User: What is the target here, and where does the binder sit on it? I have both starting sequences, numbered straight along each chain.
The target: MKKYEVLYILANNLDEAAKEAQIAKYEAIVTNAGGEVTTTKWGVKKLAYPINFKSEGYYVLTEFTANADLPLEIERQMRIAKDEVLRFMIVAKD
The starting binder, a nanobody: QVQLQESGGGLVQPGGSLRLSCAASGSISSFWLLGWYRQAPGKQRELVAAIFREGVLLYADSVKGRFTISRDNAKNTVYLQMNSLKPEDTAVYYCTAYDEALRYLYWGQGTQVTVSS

Here is the predicted structure of the unmutated complex.
């Protein structure tokens, strides 16, 4: 397995339970595939200009181990979740 | 199509300061993320600091309060001011720029920072 990270922004109009559900969803994709995860919640940040008419975003970094196909699945899931995930970036760490 | 060139690395004593610069071959104003990663010997690359197009700044906990990321769009340059340097800051530092439309992370060649007595 290789090491990756995903840095993503959740829509801040989600309540705390919905934010946690999104984080848990992506962590579970990793753990169900046998990978390990560590999530850093940077929290709410004010945006100098809006993303999709949002003036705030909730910034998250999830570090994970996976086989090479799993980052593609996380990317696919984040694209489907367009009302919840405003932006994301996946980086290979190895 | 953007090339990134770091400079300003070197040898410095603990407690000292360095300023890294990253010159881009084109406009930096449209990248979603401008950032600095570092890689110490035998370690993985880690995000040190990022500045987002939306004006957000993020720092690794290990450098918060000591490092400051900034940019000068007119000069197409990204900076990392590093103060109160510690031996554990010893690493190769890489400038990065993320093009969201291409989903591509540009990397510089790296500049060595060594913190030692």
């Amino acid at each position: 397995m290789k090491k990756y990270e995903v840095l993503y922004i959740l829509a801040n109009n989600l309540d705390e339970a919905a934010k946690e559900a999104q984080i848990a969803k992506y962590e579970a994709i990793v753990t169900n595939a046998g990978g390990e995860v560590t999530t850093t919640k940077w929290g709410v940040k004010k945006l100098a200009y809006p993303i999709n008419f949002k003036s705030e975003g909730y910034y998250v970094l999830t570090e994970f181990t996976a086989n090479a196909d799993l980052p593609l699945e996380i990317e696919r899931q984040m694209r489907i979740a367009k009302d919840e995930v405003l932006r994301f970036m996946i980086v290979a760490k190895d | 199509q953007v090339q990134l060139q770091e400079s300003g690395g070197g040898l410095v004593q603990p407690g000292g300061s360095l300023r890294l610069s990253c010159a881009a071959s084109g406009s930096i104003s449209s990248f979603w993320l401008l950032g600095w990663y570092r890689q110490a010997p035998g370690k993985q690359r880690e995000l040190v600091a990022a500045i987002f197009r939306e004006g957000v700044l993020l720092y690794a906990d290990s450098v918060k309060g000591r490092f400051t990321i900034s940019r000068d769009n007119a000069k197409n340059t990204v900076y990392l001011q590093m103060n109160s340097l510690k031996p554990e800051d010893t690493a190769v530092y890489y400038c990065t720029a993320y093009d969201e439309a291409l989903r591509y992370l540009y990397w510089g060649q790296g500049t060595q920072v060594t913190v030692s007595s």

Reply: The target is the small ribosomal subunit protein bS6 from Bacillota, a protein of the ribosome's small subunit. In the starting model, the nanobody covers a strand surface with greasy residues such as Ile9, Phe88, Met89 and Val91. Around it lie target Trp42 and Lys45, a loop with Leu47, Ala48 and Ile51, and charged residues including Arg87 and, on a helix, Glu75 and Arg79. The structures and the binding outcomes are all computed, not measured, so any of them may be mistaken.

User: Start with three changes together: Phe31 to Leu in CDR1, and Tyr98 to Phe and Arg103 to Asn in CDR3. They would impair recognition of the target. True?

Reply: True, recognition is predicted to be impaired, so the template stays as it was. Residue 31 has no steady target contact either way, and Phe98 still rests on target Met89, as Tyr98 did. Arg103 has a salt bridge with target Glu75 but lies near the like-charged Arg79; Asn103 keeps only a hydrogen bond to Glu75. Losing that charge pairing may contribute, but the three changes aren't separated.

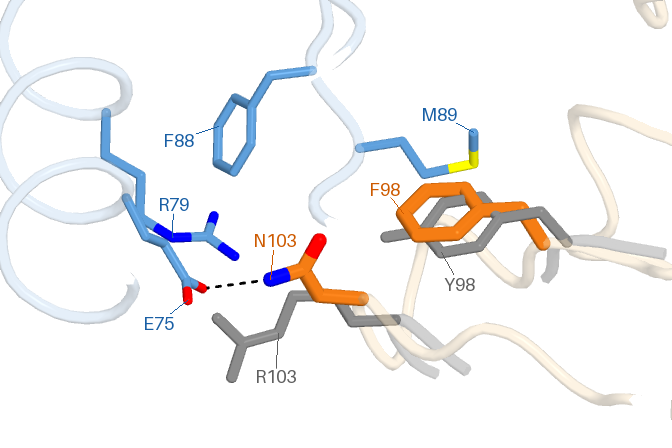
Tyr98 to Phe and Arg103 to Asn, with the old side chains gray, the new ones orange and target residues Glu75, Arg79, Phe88 and Met89 blue. Only one of the repeated predictions is pictured each time, with dashes for its possible hydrogen bonds; some don't hold up in repeat predictions, and the text doesn't count them.

User: I was wondering whether Tyr98 to Trp, alone in CDR3, makes this a weaker binder of the target.

Reply: Not weaker; the prediction is stronger binding, and Trp98 joins the template. Both side chains lie against target Met89, and the larger aromatic surface of Trp probably suits that greasy spot. Elsewhere the trade is mixed: binder Glu100 loses its salt bridge with target Arg87, while binder Arg103 gains a hydrogen bond to the backbone of target Phe88.

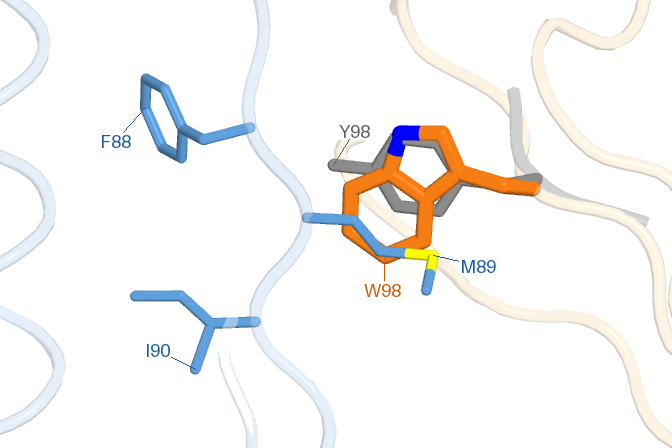
Tyr98 to Trp, beside target residues Phe88, Met89 and Ile90.

User: If Arg53 to Asp in CDR2 were the only difference from the template, would binding remain the same?

Reply: No, it is predicted to increase, and Asp53 is carried forward. Arg53 touches target Tyr49 but sits near target Arg87, a like charge. Asp53 still meets Tyr49, now through a side-chain hydrogen bond, and forms a salt bridge with Arg87. Replacing repulsion with attraction is the likely reason.

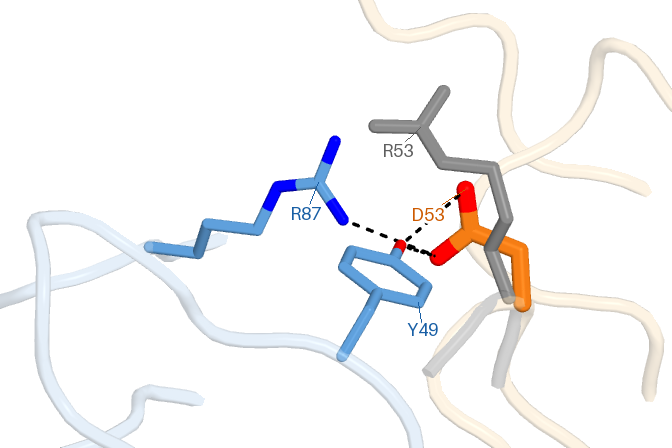
Arg53 to Asp, near target residues Tyr49 and Arg87.

User: Leu58 to Gln, also in CDR2, would impair recognition. True?

Reply: True, the predicted recognition is worse, and the template keeps Leu58. Leu58 lies against target Trp42 and Tyr59. Gln58 keeps Trp42 and gains a hydrogen bond to target Lys45, but no longer reaches Tyr59. Neighboring Glu54 also loses its contacts with target Leu47, Ala48 and Ile51. A polar side chain probably fits less well between two aromatic rings.

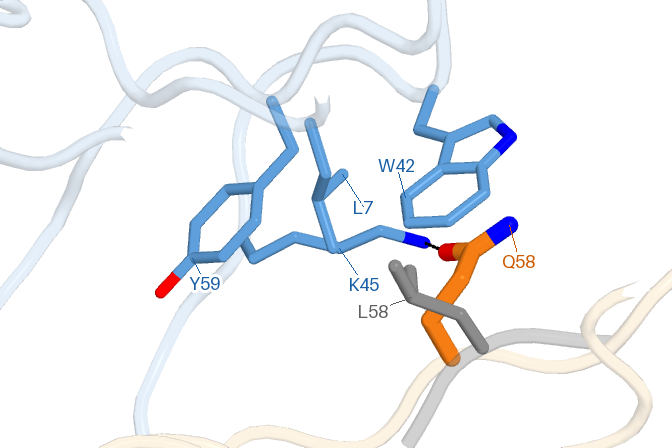
Leu58 to Gln, with target residues Leu7, Trp42, Lys45 and Tyr59.

User: Could you tell me whether Glu54 to Met, Gly55 to Asp and Arg103 to Ile, made together, give a weaker binder?

Reply: Yes, a much weaker one by prediction, so the template is unchanged. In it, Glu54 bonds with target Ala48 backbone to backbone, hydrogen-bonds to Tyr59 and pairs with Arg87. Gly55 only grazes Ala48, and Arg103 pairs with Glu75. The variant has no reliable modelled placement, so its new contacts can't be read. Two charged partners disappear, which may matter, but no single change can be blamed.

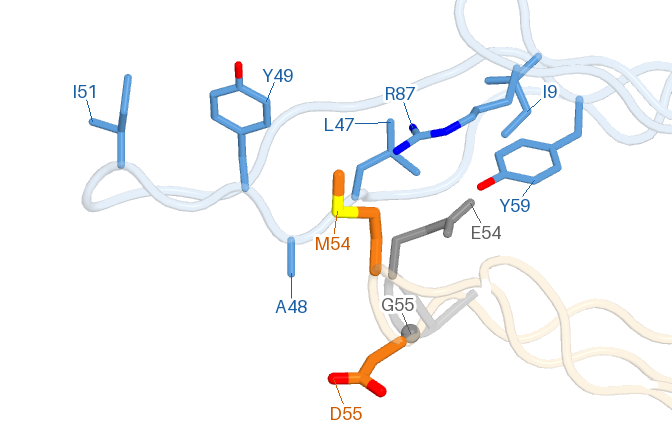
Glu54 to Met and Gly55 to Asp, with target residues Ile9, Leu47, Ala48, Tyr49, Ile51, Tyr59 and Arg87.

User: Suppose Leu58 to Ala is the only difference from the template. Does binding remain the same?

Reply: No, it is predicted to fall sharply, and Leu58 stays. Ala58 still touches target Trp42 but loses Tyr59. Nearby, Asp53 loses its contacts with target Tyr49, and Glu54 its hydrogen bond to Tyr59. The short side chain probably leaves part of the greasy contact unfilled.

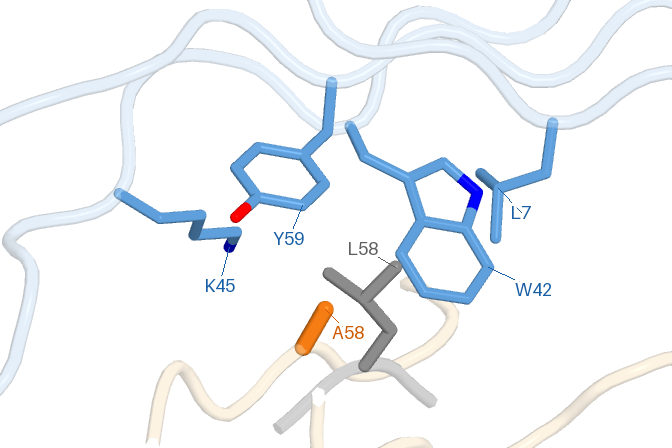
Leu58 to Ala, with target residues Leu7, Trp42, Lys45 and Tyr59.

User: Next door, the binder's own Tyr59 to Ser would impair recognition of the target. True?

Reply: Not true; predicted recognition holds steady, though the template keeps Tyr59. That side chain makes only slight contact with target Trp42, which probably explains why losing it costs little. Ser59 forms a hydrogen bond to Trp42 through its own backbone. The model also loses the Asp53 salt bridge with target Arg87, without a clear penalty.

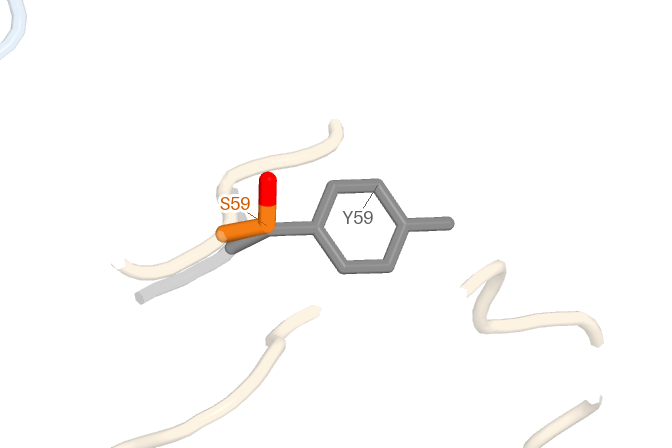
Tyr59 to Ser in the binder, with no target residue close enough to be drawn.

User: I'd like to know whether Gly55 to Ile, in CDR2, makes a weaker binder.

Reply: Yes, a far weaker one is predicted, and Gly55 remains in the template. Gly55 lies at the edge of contact with target Ala48. With Ile55 the model reaches no dependable placement, so there are no new contacts to compare. A bulky side chain may simply not fit where glycine had none.

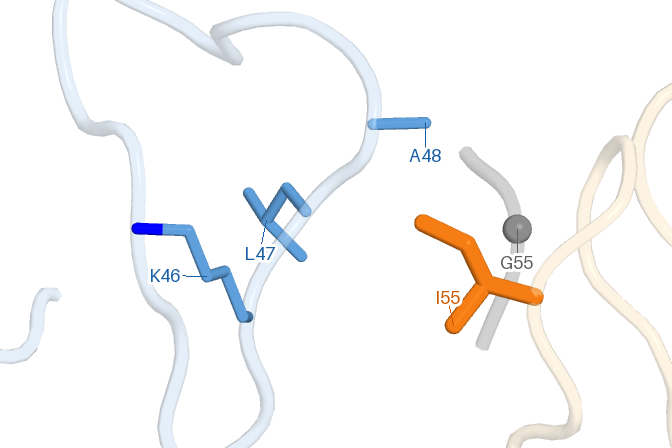
Gly55 to Ile, laid onto the earlier design's pose near target residues Lys46, Leu47 and Ala48.

User: If Glu100 to Ile in CDR3 were the only difference, would binding stay the same?

Reply: No, a large decrease is predicted, so Glu100 stays. It sits only at the fringe of target Arg87 and Phe88, whereas Ile100 lies against Arg87. Yet binder Trp32 loses target Met89, and Arg103 loses both its contacts with Phe88. Removing a negative charge beside Arg87 may hurt, though the direct contacts alone don't explain so large a drop.

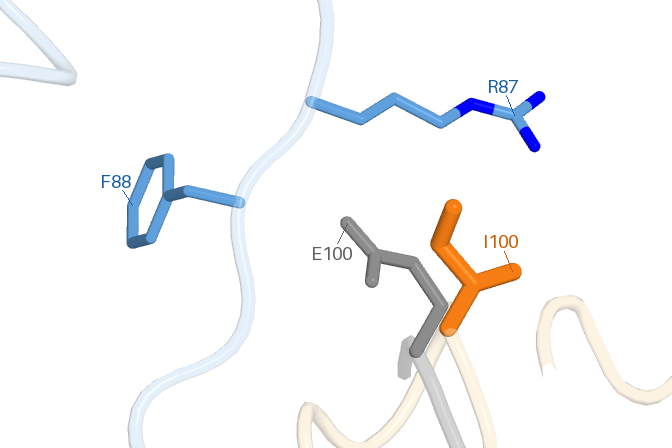
Glu100 to Ile, near target residues Arg87 and Phe88.

User: Ser30 to Gly in CDR1, Asp53 to Ile in CDR2 and Trp98 to Phe in CDR3 would together impair recognition. True?

Reply: True, it is predicted to be impaired, and the template stands. Residue 30 has no steady target contact before or after. Ile53 still touches target Tyr49 but loses the hydrogen bond there and the salt bridge with Arg87, while Phe98 still covers Met89. The lost charge at 53 is a plausible contributor, but the changes were made together.

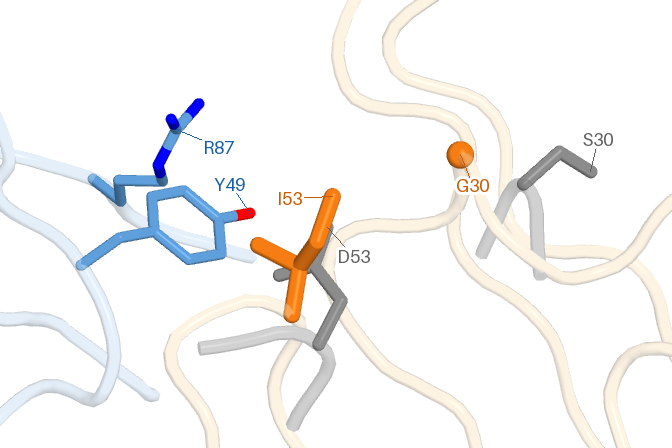
Ser30 to Gly and Asp53 to Ile, with target residues Tyr49 and Arg87.

User: Does Leu105 to Ser, in CDR3, make this a weaker binder of the target?

Reply: Yes, much weaker by prediction, so Leu105 is kept. Leu105 rests on target Val91; Ser105 has no steady target contact. Binder Trp107 newly touches Val91 and Glu100 regains its salt bridge with Arg87, but neither appears to make up for it. A small polar side chain is a poor match for greasy Val91.

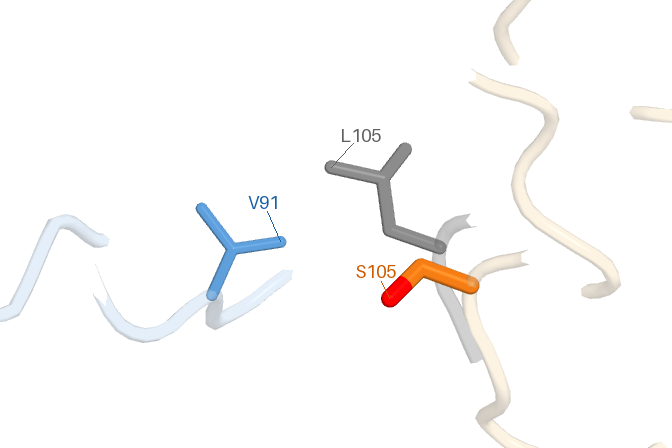
Leu105 to Ser, near target Val91.

User: Take Phe52 to Tyr and Gly55 to Asn in CDR2, with Leu105 to Met in CDR3. If only these differed, would binding remain the same?

Reply: No, it is predicted to drop a long way, and none is carried forward. Phe52 touches target Leu7 and Tyr59; Tyr52 trades Leu7 for Ile9. Asn55 meets Leu47, and Met105 shifts from Val91 to Met89. Asp53 also loses its contacts with target Tyr49. The contacts are rearranged rather than simply lost, and they don't show which change does the damage.

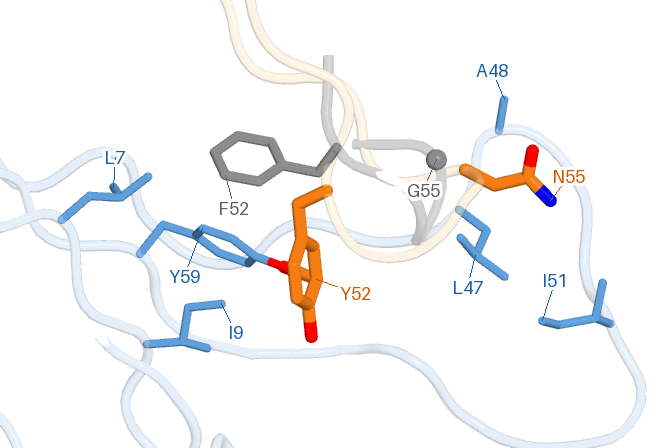
Phe52 to Tyr and Gly55 to Asn, with target residues Leu7, Ile9, Leu47, Ala48, Ile51 and Tyr59.

User: Leu58 to Ala and Tyr59 to His in CDR2, plus Trp98 to Leu in CDR3, would impair recognition. True?

Reply: True, and severely, according to the prediction; the template is unchanged. Leu58 touches target Trp42 and Tyr59, binder Tyr59 makes slight contact with Trp42, and Trp98 covers Met89. The variant's modelled placement is too uncertain to read. Leu58 to Ala alone already brought a large predicted loss, so it may account for much of this one; the other two changes remain unsorted.

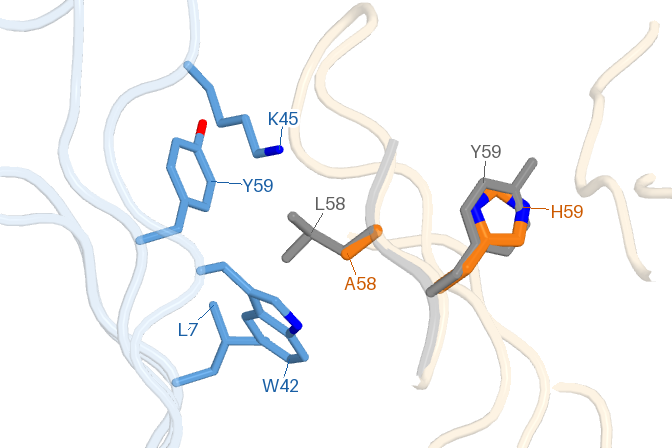
Leu58 to Ala and Tyr59 to His, laid onto the earlier design's pose with target residues Leu7, Trp42, Lys45 and Tyr59.

User: What about a larger side chain there: does Leu58 to Tyr make a weaker binder?

Reply: Yes, a far weaker one is predicted, and Leu58 stays. Tyr58 still lies against target Trp42 but, like Gln58 and Ala58, loses target Tyr59. Its bulk and polar hydroxyl probably suit this spot less well than compact, greasy Leu.

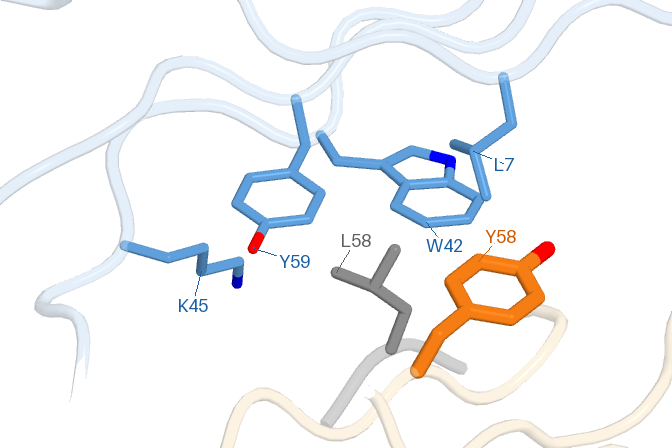
Leu58 to Tyr, with target residues Leu7, Trp42, Lys45 and Tyr59.

User: If Glu54 to Ala in CDR2 were the only difference from the template, would binding be unchanged?

Reply: No, a decrease is predicted, so Glu54 is retained. Ala54 keeps target Leu47 and the backbone-to-backbone bond with Ala48. It loses Tyr49, Ile51, the hydrogen bond to Tyr59 and the salt bridge with Arg87. The loss of a charged side chain facing Arg87 is a likely reason.

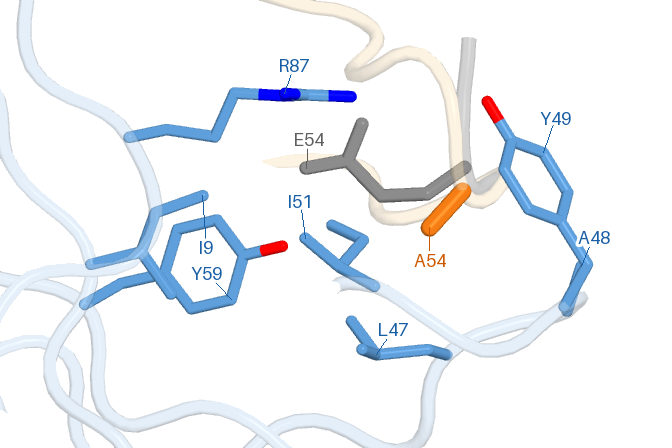
Glu54 to Ala, with target residues Ile9, Leu47, Ala48, Tyr49, Ile51, Tyr59 and Arg87.

User: Trp32 to Lys in CDR1 would impair recognition of the target. True?

Reply: True, with a large predicted loss, and Trp32 stays. Trp32 spans target Ile9, Arg87, Phe88 and Met89. Lys32 leaves the model without a trustworthy placement. A positive charge among greasy residues and close to Arg87 is probably unwelcome.

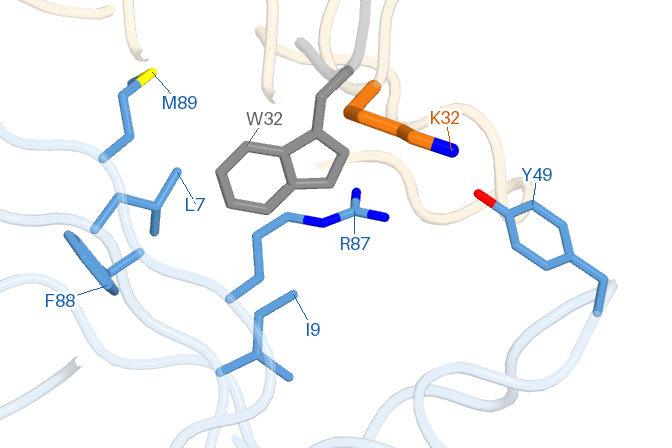
Trp32 to Lys, with target residues Leu7, Ile9, Tyr49, Arg87, Phe88 and Met89.

User: Would Trp32 to Phe, which keeps an aromatic ring, also give a weaker binder?

Reply: Yes, again far weaker by prediction, so the template holds. Phe32 touches only Arg87, losing target Ile9, Phe88 and Met89. The smaller ring probably can't cover the same surface.

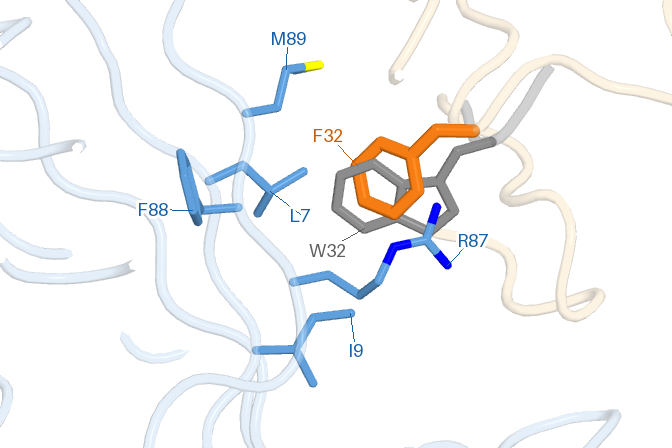
Trp32 to Phe, with target residues Leu7, Ile9, Arg87, Phe88 and Met89.

User: Now Ser30 to Asn in CDR1, Leu57 to Ile in CDR2 and Leu105 to Phe in CDR3. If these were the only differences, would binding remain the same?

Reply: No, it is predicted to increase, and all three enter the template. Residues 30 and 57 have no steady target contact before or after. Leu105 touches target Val91; Phe105 reaches both Val91 and Met89, and binder Leu47 newly meets target Trp42. The broader aromatic surface at 105 may help, but the three changes weren't tested apart.

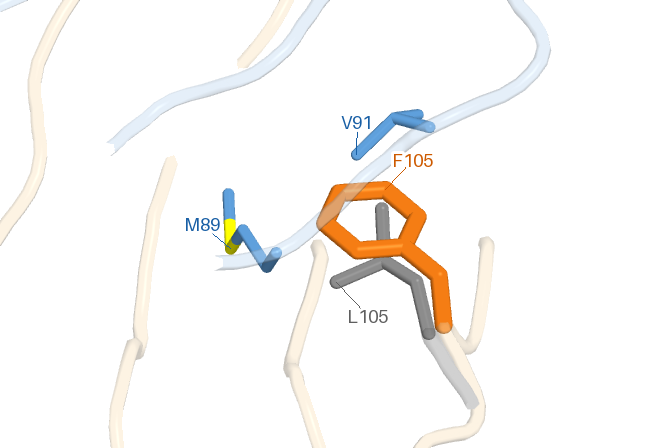
Leu105 to Phe, near target residues Met89 and Val91.

User: Which design is best overall, then?

Reply: This last one, predicted to bind far better than the start. It carries Asn30, Asp53, Ile57, Trp98 and Phe105.
The final binder: QVQLQESGGGLVQPGGSLRLSCAASGSISNFWLLGWYRQAPGKQRELVAAIFDEGVILYADSVKGRFTISRDNAKNTVYLQMNSLKPEDTAVYYCTAWDEALRYFYWGQGTQVTVSS

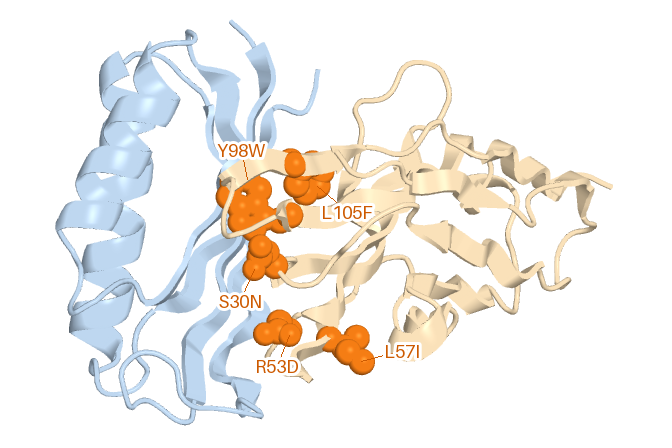
The whole final complex, with the target pale blue, the binder pale orange and the side chains that differ from the start as orange spheres.

User: What does this target want from a binder?

Reply: The predictions favor broad, greasy side chains over the strand surface. Trp32 matters greatly, since neither Phe nor Lys replaces it. Trp98 is favored over Tyr against target Met89. Position 105 wants a greasy side chain: Ser is costly, and Phe appears in the best design, though its own share is untested.

Leu58 is favored between target Trp42 and Tyr59; Gln, Ala and Tyr all lose ground. Around target Arg87, negative charge is favored: Asp53 over Arg, Glu54 over Ala, and Glu100 over Ile. In the final model, it is Glu54 that pairs with Arg87, while Asp53 holds Tyr49.

Gly55 is best left alone: Ile is costly by itself, and Asp and Asn appear only in losing combinations. Arg103 looks worth keeping for target Glu75, but its replacements were never tested alone. Binder Tyr59 seems more tolerant, at least of Ser. What to avoid, then, is positive charge near Arg87, small or polar replacements in the greasy contacts, and added bulk at Gly55.